Side-chain chemistry at the interface of a minibinder and a VOC domain-containing protein

The site on this target, a VOC domain-containing protein, posed a problem of mixed chemistry. Small nonpolar residues, which favor shelter from water, lay among acidic side chains and arginines, which are costly to bury without a partner. A helical binder of 63 residues had to accommodate both kinds of surface. All structures and changes in binding described here were computed, and none was confirmed by experiment.

Target sequence: MSTFSFDGLHHVQLAIPAGAEDLCRQFWGDVLGMTELEKPPVLAARGGCWFRGGGLEVHLGVEEDFRPARKAHPGIQVTSLNGLAQRLTEGGHEVIWDDNFPGHRRFYAFDKLGNRLEFLEPAPTS

Starting binder: VSPEKLREFEEGARELIADGKLRKALKVLQARRDDYKRRGISPELVALNEKLVKEVEAAIRAQ

Predicted starting complex, target first:
Amino acid sequence: MSTFSFDGLHHVQLAIPAGAEDLCRQFWGDVLGMTELEKPPVLAARGGCWFRGGGLEVHLGVEEDFRPARKAHPGIQVTSLNGLAQRLTEGGHEVIWDDNFPGHRRFYAFDKLGNRLEFLEPAPTS
Amino acid sequence: VSPEKLREFEEGARELIADGKLRKALKVLQARRDDYKRRGISPELVALNEKLVKEVEAAIRAQ
Repeated sequence: MSTFSFDGLHHVQLAIPAGAEDLCRQFWGDVLGMTELEKPPVLAARGGCWFRGGGLEVHLGVEEDFRPARKAHPGIQVTSLNGLAQRLTEGGHEVIWDDNFPGHRRFYAFDKLGNRLEFLEPAPTS
Repeated sequence: VSPEKLREFEEGARELIADGKLRKALKVLQARRDDYKRRGISPELVALNEKLVKEVEAAIRAQ
């Protein structure tokens, strides 16, 4: 009988149109402070770009006839959620707070290509 | 860029072209050429993308 366990996400992939790399750098790099990774050369040929910040790795991959998903999105846990909200607002991005998830503080935001993102932090206990 | 990395990049690019969606391949190649040019990345990669763009354009015209 085989055994295994899940260790978390290695990365999340989001779709982008061809040529959107600078918009990704503006959002994931400049606003969110993530570092662009060098892709292996054979994969770099496909376009797109990769970013890492702390424990989060995001791959932006080129999709023909790109349309952002309206519902599907990653949920990203953040330390200092208010700090992130301030960075996004200062960068000109809307922050949509939601209090419908007990035990958590969270908001939704969109990257420059319309990909929906959820950012959350455990709520403080009294 | 090393000759090995340039060859690996070309391999990936030719796989993209061989997928048969020439319109998609052209958009990707043009975008990478422009991105690398703008960022000042490797003149060898810019030249390779230029060459491949011309090959795909010719293939599209031959259809």

In the starting model, the binder's first helix placed Lys5 against target Pro41, and Phe9 against target Pro41, Ala44 and Ala45. Binder Lys21, in the following loop, formed a salt bridge with target Glu64. From the second helix, Lys24, Val28 and Arg32 rested on target Glu64, Arg46 and Gly47, respectively. Farther along, binder Asp35, Arg38 and Arg39 faced target Asp22 and Arg25 in a cluster of attracting and repelling charges.

1. According to the model, Phe9→Tyr likely diminished binding greatly relative to the start. The phenyl ring in the first helix had covered target Pro41, Ala44 and Ala45, whereas the mutant could not be placed reliably on the target. The edit added only a hydroxyl group, and the contacts did not explain so large a loss. The starting design was retained.

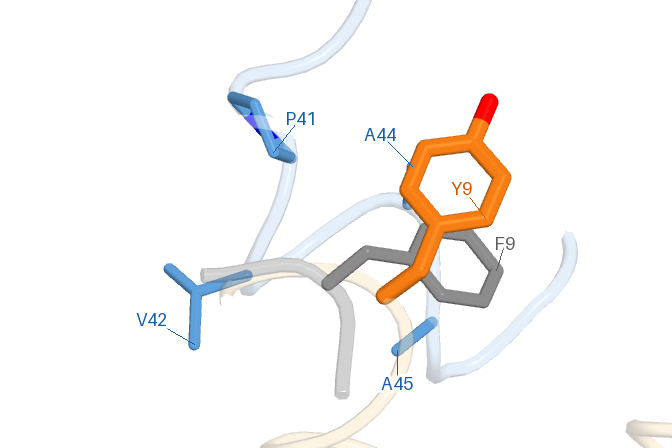
Phe9→Tyr overlaid on the earlier design's pose, with the old side chain in gray, the new one in orange and target Pro41, Val42, Ala44 and Ala45 in blue. These views use one predicted model apiece and draw its polar contacts as dashes; the discussion ignores those that don't recur across predictions.

2. After Phe9→Leu + Gly12→Ser + Arg23→Asn, the binder was predicted to bind far more loosely, and the edits were discarded. Leucine removed the aromatic ring from the proline and alanine patch, while serine added a side chain where the first helix grazed target Val42 and Ala45. Binder Arg23, in the second helix, had made no lasting contact. No dependable complex emerged. Lost packing or crowding may have been responsible, but the edits could not be separated.

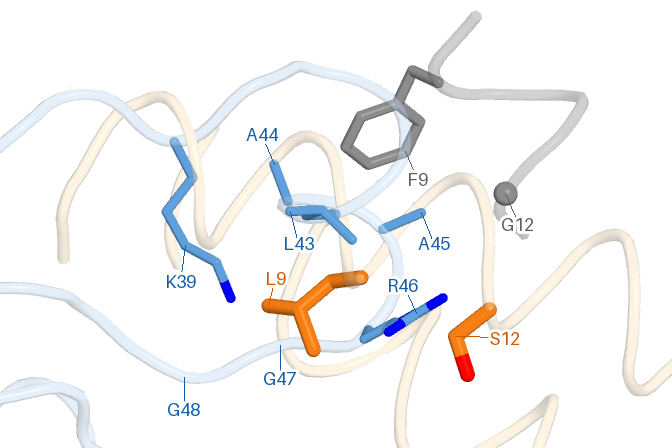
Phe9→Leu and Gly12→Ser overlaid on the earlier pose, near target Leu43, Ala44, Ala45 and Arg46.

3. For the Glu8→Ala + Lys24→Ile + Ala31→Leu mutant, the computed strength of binding shrank sharply. Binder Glu8, in the first helix, had brushed target Pro41 and Val42. In the second helix, Lys24 had lain against target Glu64, and Ala31 had just reached target Gly19. Removing these charges and adding aliphatic bulk left the binding mode uncertain, with no single edit identifiable as the cause. None was kept.

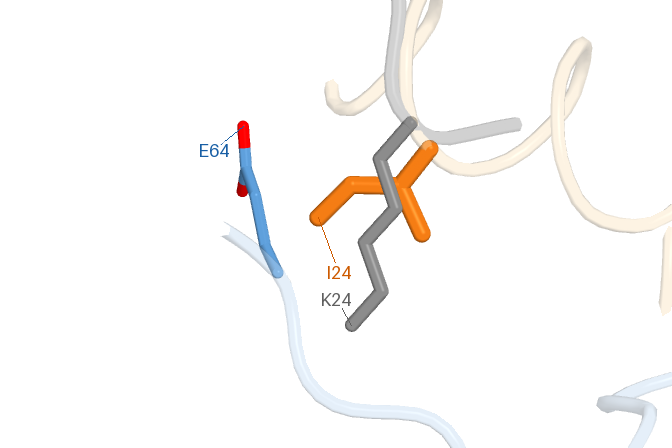
Lys24→Ile overlaid on the earlier pose, beside target Glu64.

4. The model indicated that Leu48→Ile likely weakened binding severely. Binder Leu48 lay in the third helix without a persistent target contact, yet the mutant had no trustworthy placement, so the contacts offered no explanation. Isoleucine branches nearer the backbone than leucine and might have disturbed the binder's own packing. Leucine was retained.

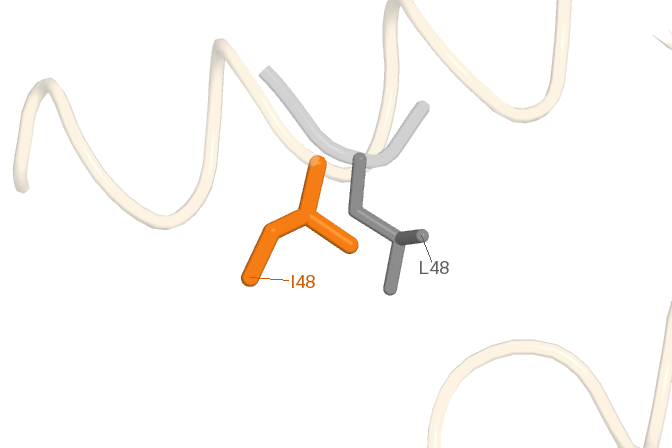
Leu48→Ile overlaid on the earlier pose, with no target residue near enough to be drawn.

5. After Phe9→Glu, the binder was expected to bind much more loosely. The ring that had covered target Pro41, Ala44 and Ala45 gave way to a carboxylate, and no convincing complex remained. This nonpolar patch probably offered little compensation for stripping water from a charge. The start remained the best design so far.

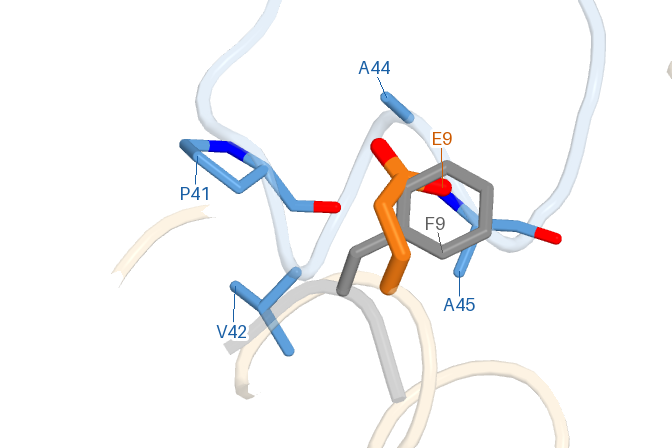
Phe9→Glu overlaid on the earlier pose, with target Pro41, Val42, Ala44 and Ala45.

6. For the Lys24→Phe mutant, the predicted strength of binding grew greatly. Lysine at this second-helix position had rested only on target Glu64, whereas phenylalanine extended across target Val62, Glu63 and Glu64, where a strand ran into a loop. The broad ring plausibly suited the valine and the hydrocarbon portions of the glutamates, illustrating that an acidic stretch can also serve as a packing surface. This mutant became the best design so far.

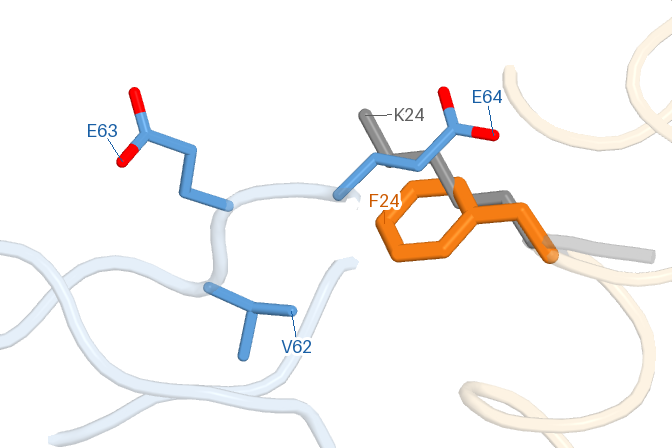
Lys24→Phe with target Val62, Glu63 and Glu64.

7. Judging from the model, Arg32→Glu likely diminished binding by a wide margin. In the Phe24 design, binder Arg32 in the second helix formed a salt bridge with target Glu21 and lay against Gly47, although it was also near target Arg25. Reversing the charge left the complex poorly defined. Repulsion from Glu21 and lost packing presumably outweighed any attraction to Arg25, and arginine was kept.

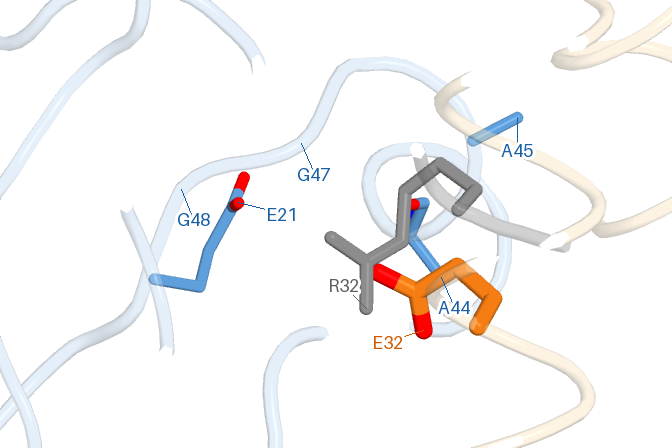
Arg32→Glu with target Glu21, Ala44, Ala45, Gly47 and Gly48.

8. After Phe9→Tyr, now made in the Phe24 design, the binder was predicted to bind more tightly. Both rings lay on target Ala44 and Ala45, so no new contact accounted for the gain. The same edit had been strongly unfavorable in the first mutant, which differed from this one only at binder position 24. Phe24 may have secured or shifted the binder enough to accommodate the hydroxyl, consistent with Phe9 having already ceased to rest on target Pro41. Tyr9 was carried forward.

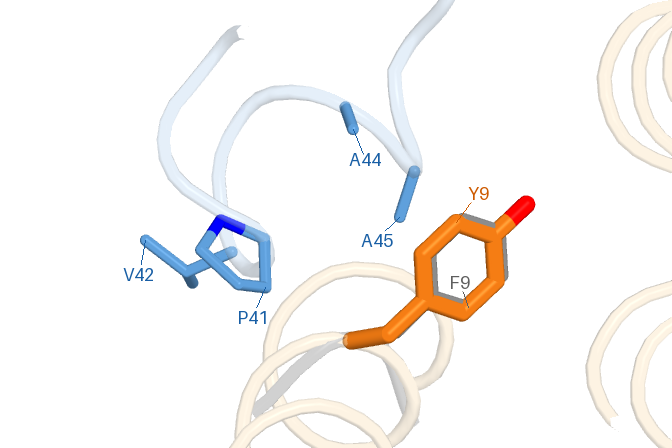
Phe9→Tyr with target Pro41, Val42, Ala44 and Ala45.

9. For the Tyr9→Arg mutant, the modelled strength of binding fell steeply. Tyrosine had covered target Ala44 and Ala45, but with arginine the binder found no reliable position. As with glutamate earlier, a flexible, charged side chain seemed a poor substitute for a flat ring against these methyl groups. Tyr9 stayed in place.

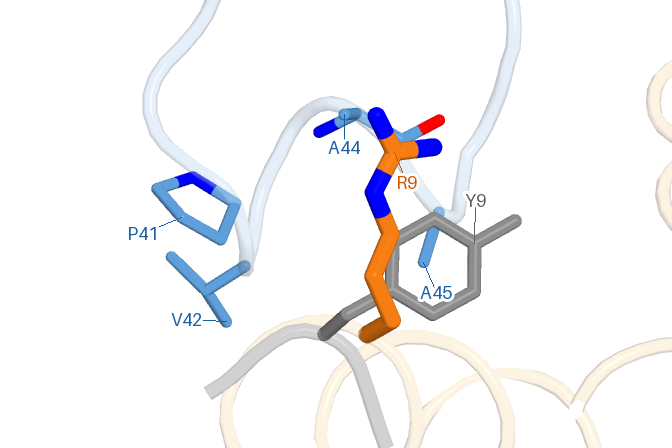
Tyr9→Arg overlaid on the earlier pose, with target Pro41, Val42, Ala44 and Ala45.

10. By the model's estimate, Tyr9→Phe + Val28→Ile + Arg38→Lys likely diminished binding. Binder Phe9 still covered target Ala44 and Ala45, and Lys38 preserved the salt bridge to target Asp22. Binder Ile28 reached target Val62 in addition to Arg46, and binder Arg32 gained a hydrogen bond to the backbone of target Gly48. The added contacts thus did not yield a better design. Reversal of the favorable tyrosine edit probably contributed, although the effects of the second-helix edits remained unresolved. The mutant was set aside.

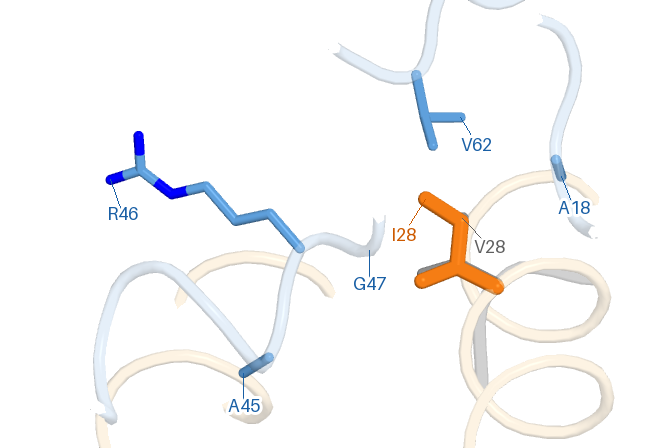
Val28→Ile with target Ala18, Ala45, Arg46, Gly47 and Val62.

11. After Leu29→Phe, the binder was expected to bind about as before. Neither side chain at this second-helix position maintained contact with the target, and the larger ring was apparently tolerated without contributing to the interface. The best design so far kept Leu29.

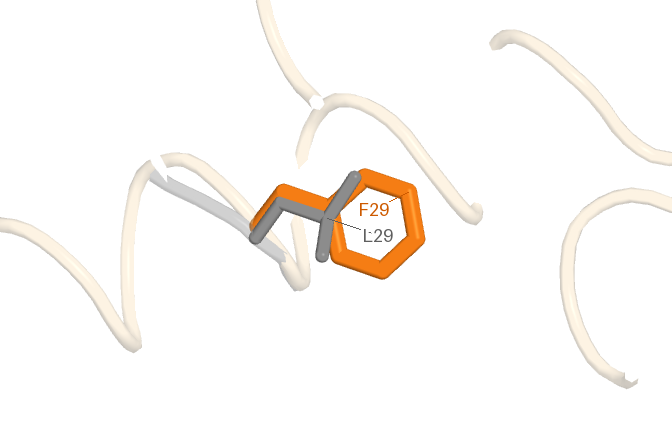
Leu29→Phe, with no target residue close enough to appear.

12. For the Asp19→Glu + Leu29→Val + Ala59→Met mutant, the computed strength of binding grew. Binder Asp19, at the end of the first helix, had lacked a regular partner on the target, but Glu19, longer by a methylene group, formed a salt bridge with target Arg46. Binder Leu16 also came to rest against that arginine, while binder Glu15 lost its salt bridge to it. Positions 29 and 59, in the second and third helices, had no sustained target contact before or after. The rearrangement around Arg46 was a plausible source of the gain, but no mutant isolated it. All three edits were carried forward.

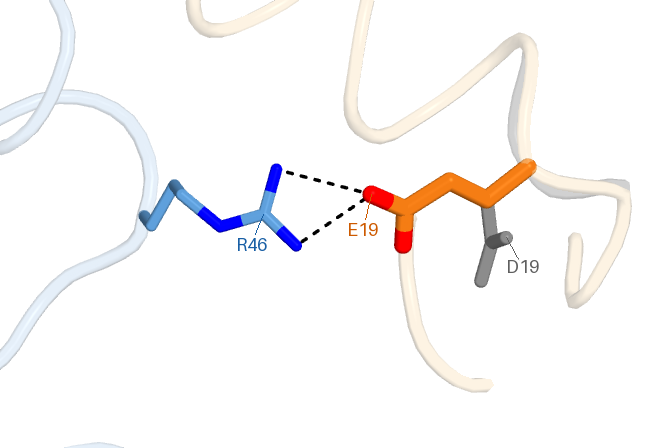
Asp19→Glu with target Arg46.

13. The model suggested that Gly12→Glu likely reduced binding drastically. Glycine in the first helix had only skimmed target Val42, Ala45 and Arg46, and the mutant gave no credible bound arrangement. The nearby arginine might have attracted a carboxylate, but there was probably too little room for a long, charged side chain. Glycine was retained.

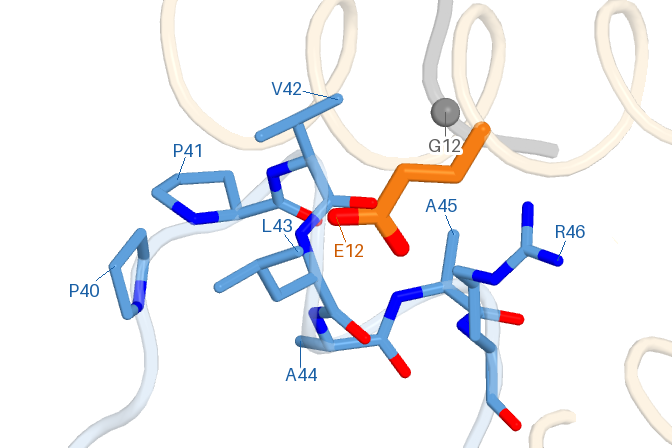
Gly12→Glu overlaid on the earlier pose, with target residues Pro40 through Arg46.

14. After Asp35→Asn, the binder was predicted to bind more loosely. Aspartate in the second helix had formed a salt bridge with target Arg25 while lying close to target Asp22. The neutral amide removed that repulsion but offered Arg25 only a hydrogen bond, and binder Arg39 lost its packing against the same residue. The charge pair therefore appeared to be worth more than the repulsion cost, and Asp35 was kept.

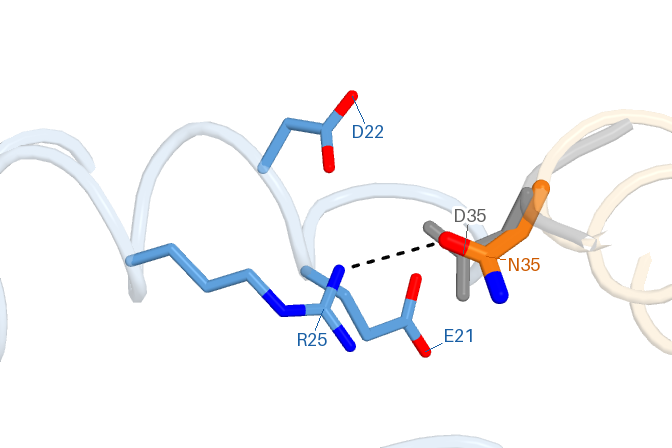
Asp35→Asn with target Glu21, Asp22 and Arg25.

15. For the Leu16→Val + Lys27→Arg + Arg39→Trp mutant, the predicted strength of binding shrank greatly. Binder Leu16, in the first helix, had rested on target Arg46. In the second helix, Lys27 had lightly touched target Ala18, and Arg39 had lain against target Arg25 despite their like charges. The mutant could not be positioned with confidence. Shortening residue 16 or placing a bulky indole at 39 could have disrupted packing, but the individual effects were unknown, and all three edits were dropped.

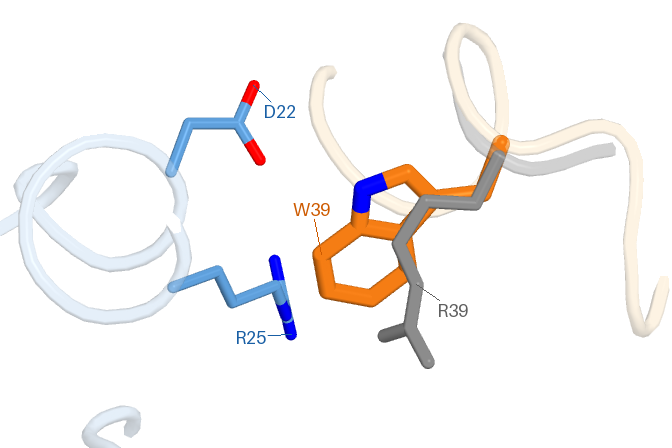
Arg39→Trp overlaid on the earlier pose, with target Asp22 and Arg25.

16. According to the model, Glu8→Lys likely had no appreciable effect on binding. Glutamate at this first-helix position had by now settled against target Pro41, and lysine did the same. The contact presumably depended on the methylene groups common to both, with the sign of the charge mattering little. The edit was not adopted.

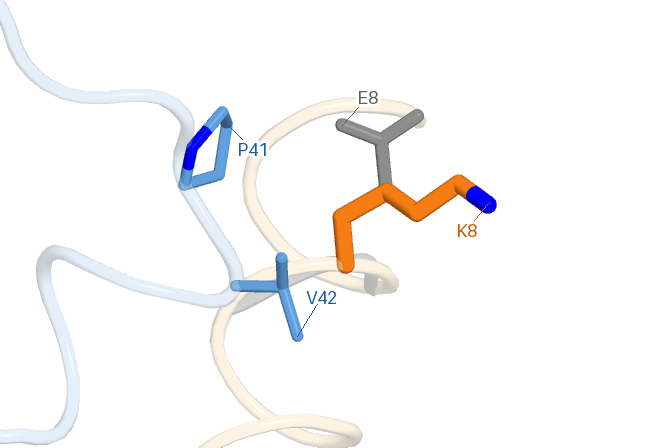
Glu8→Lys with target Pro41 and Val42.

The best design overall was the twelfth mutant, which carried Phe9→Tyr + Asp19→Glu + Lys24→Phe + Leu29→Val + Ala59→Met relative to the start. Its interface was modelled with confidence, and its predicted binding was far better than that of the starting design.

Final binder: VSPEKLREYEEGARELIAEGKLRFALKVVQARRDDYKRRGISPELVALNEKLVKEVEAMIRAQ

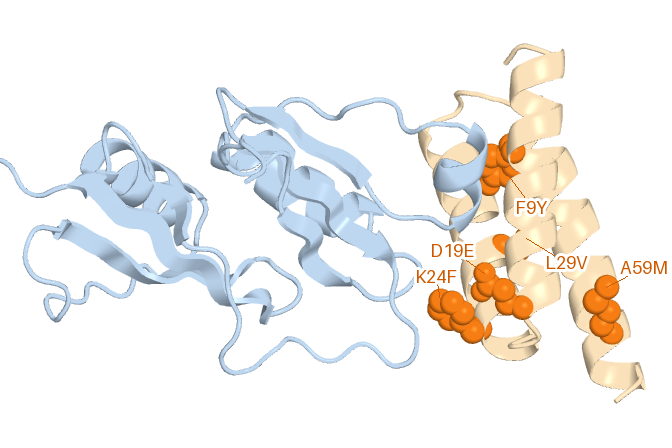
The whole final complex, with the target in pale blue, the binder in pale orange and the side chains that differ from the start as orange spheres.

Taken together, the predictions favored a binder with aromatic rings at positions 24 and 9. Phe24, lying across target Val62, Glu63 and Glu64, gave the largest gain. Position 9, over target Ala44 and Ala45, did best as tyrosine once Phe24 was present, and as phenylalanine without it. Around target Arg46, the favored arrangement combined aliphatic packing from binder Leu16 and Val28 with a salt bridge from Glu19, although none of these positions was tested alone.

The predictions also favored keeping complementary charges, with binder Arg32 opposite target Glu21 and binder Asp35 opposite target Arg25. Salt bridges from binder Lys5, Lys21 and Arg38 to target Glu38, Glu64 and Asp22, respectively, completed the modelled charge pairing. The changes to avoid were a charge at binder position 9, a large acidic side chain in place of Gly12, charge reversal at 32 and neutralization at 35. Positions 8 and 29 appeared more permissive, but the large predicted loss with Leu48→Ile in the starting design cautioned against assuming that a conservative edit away from the interface would be harmless.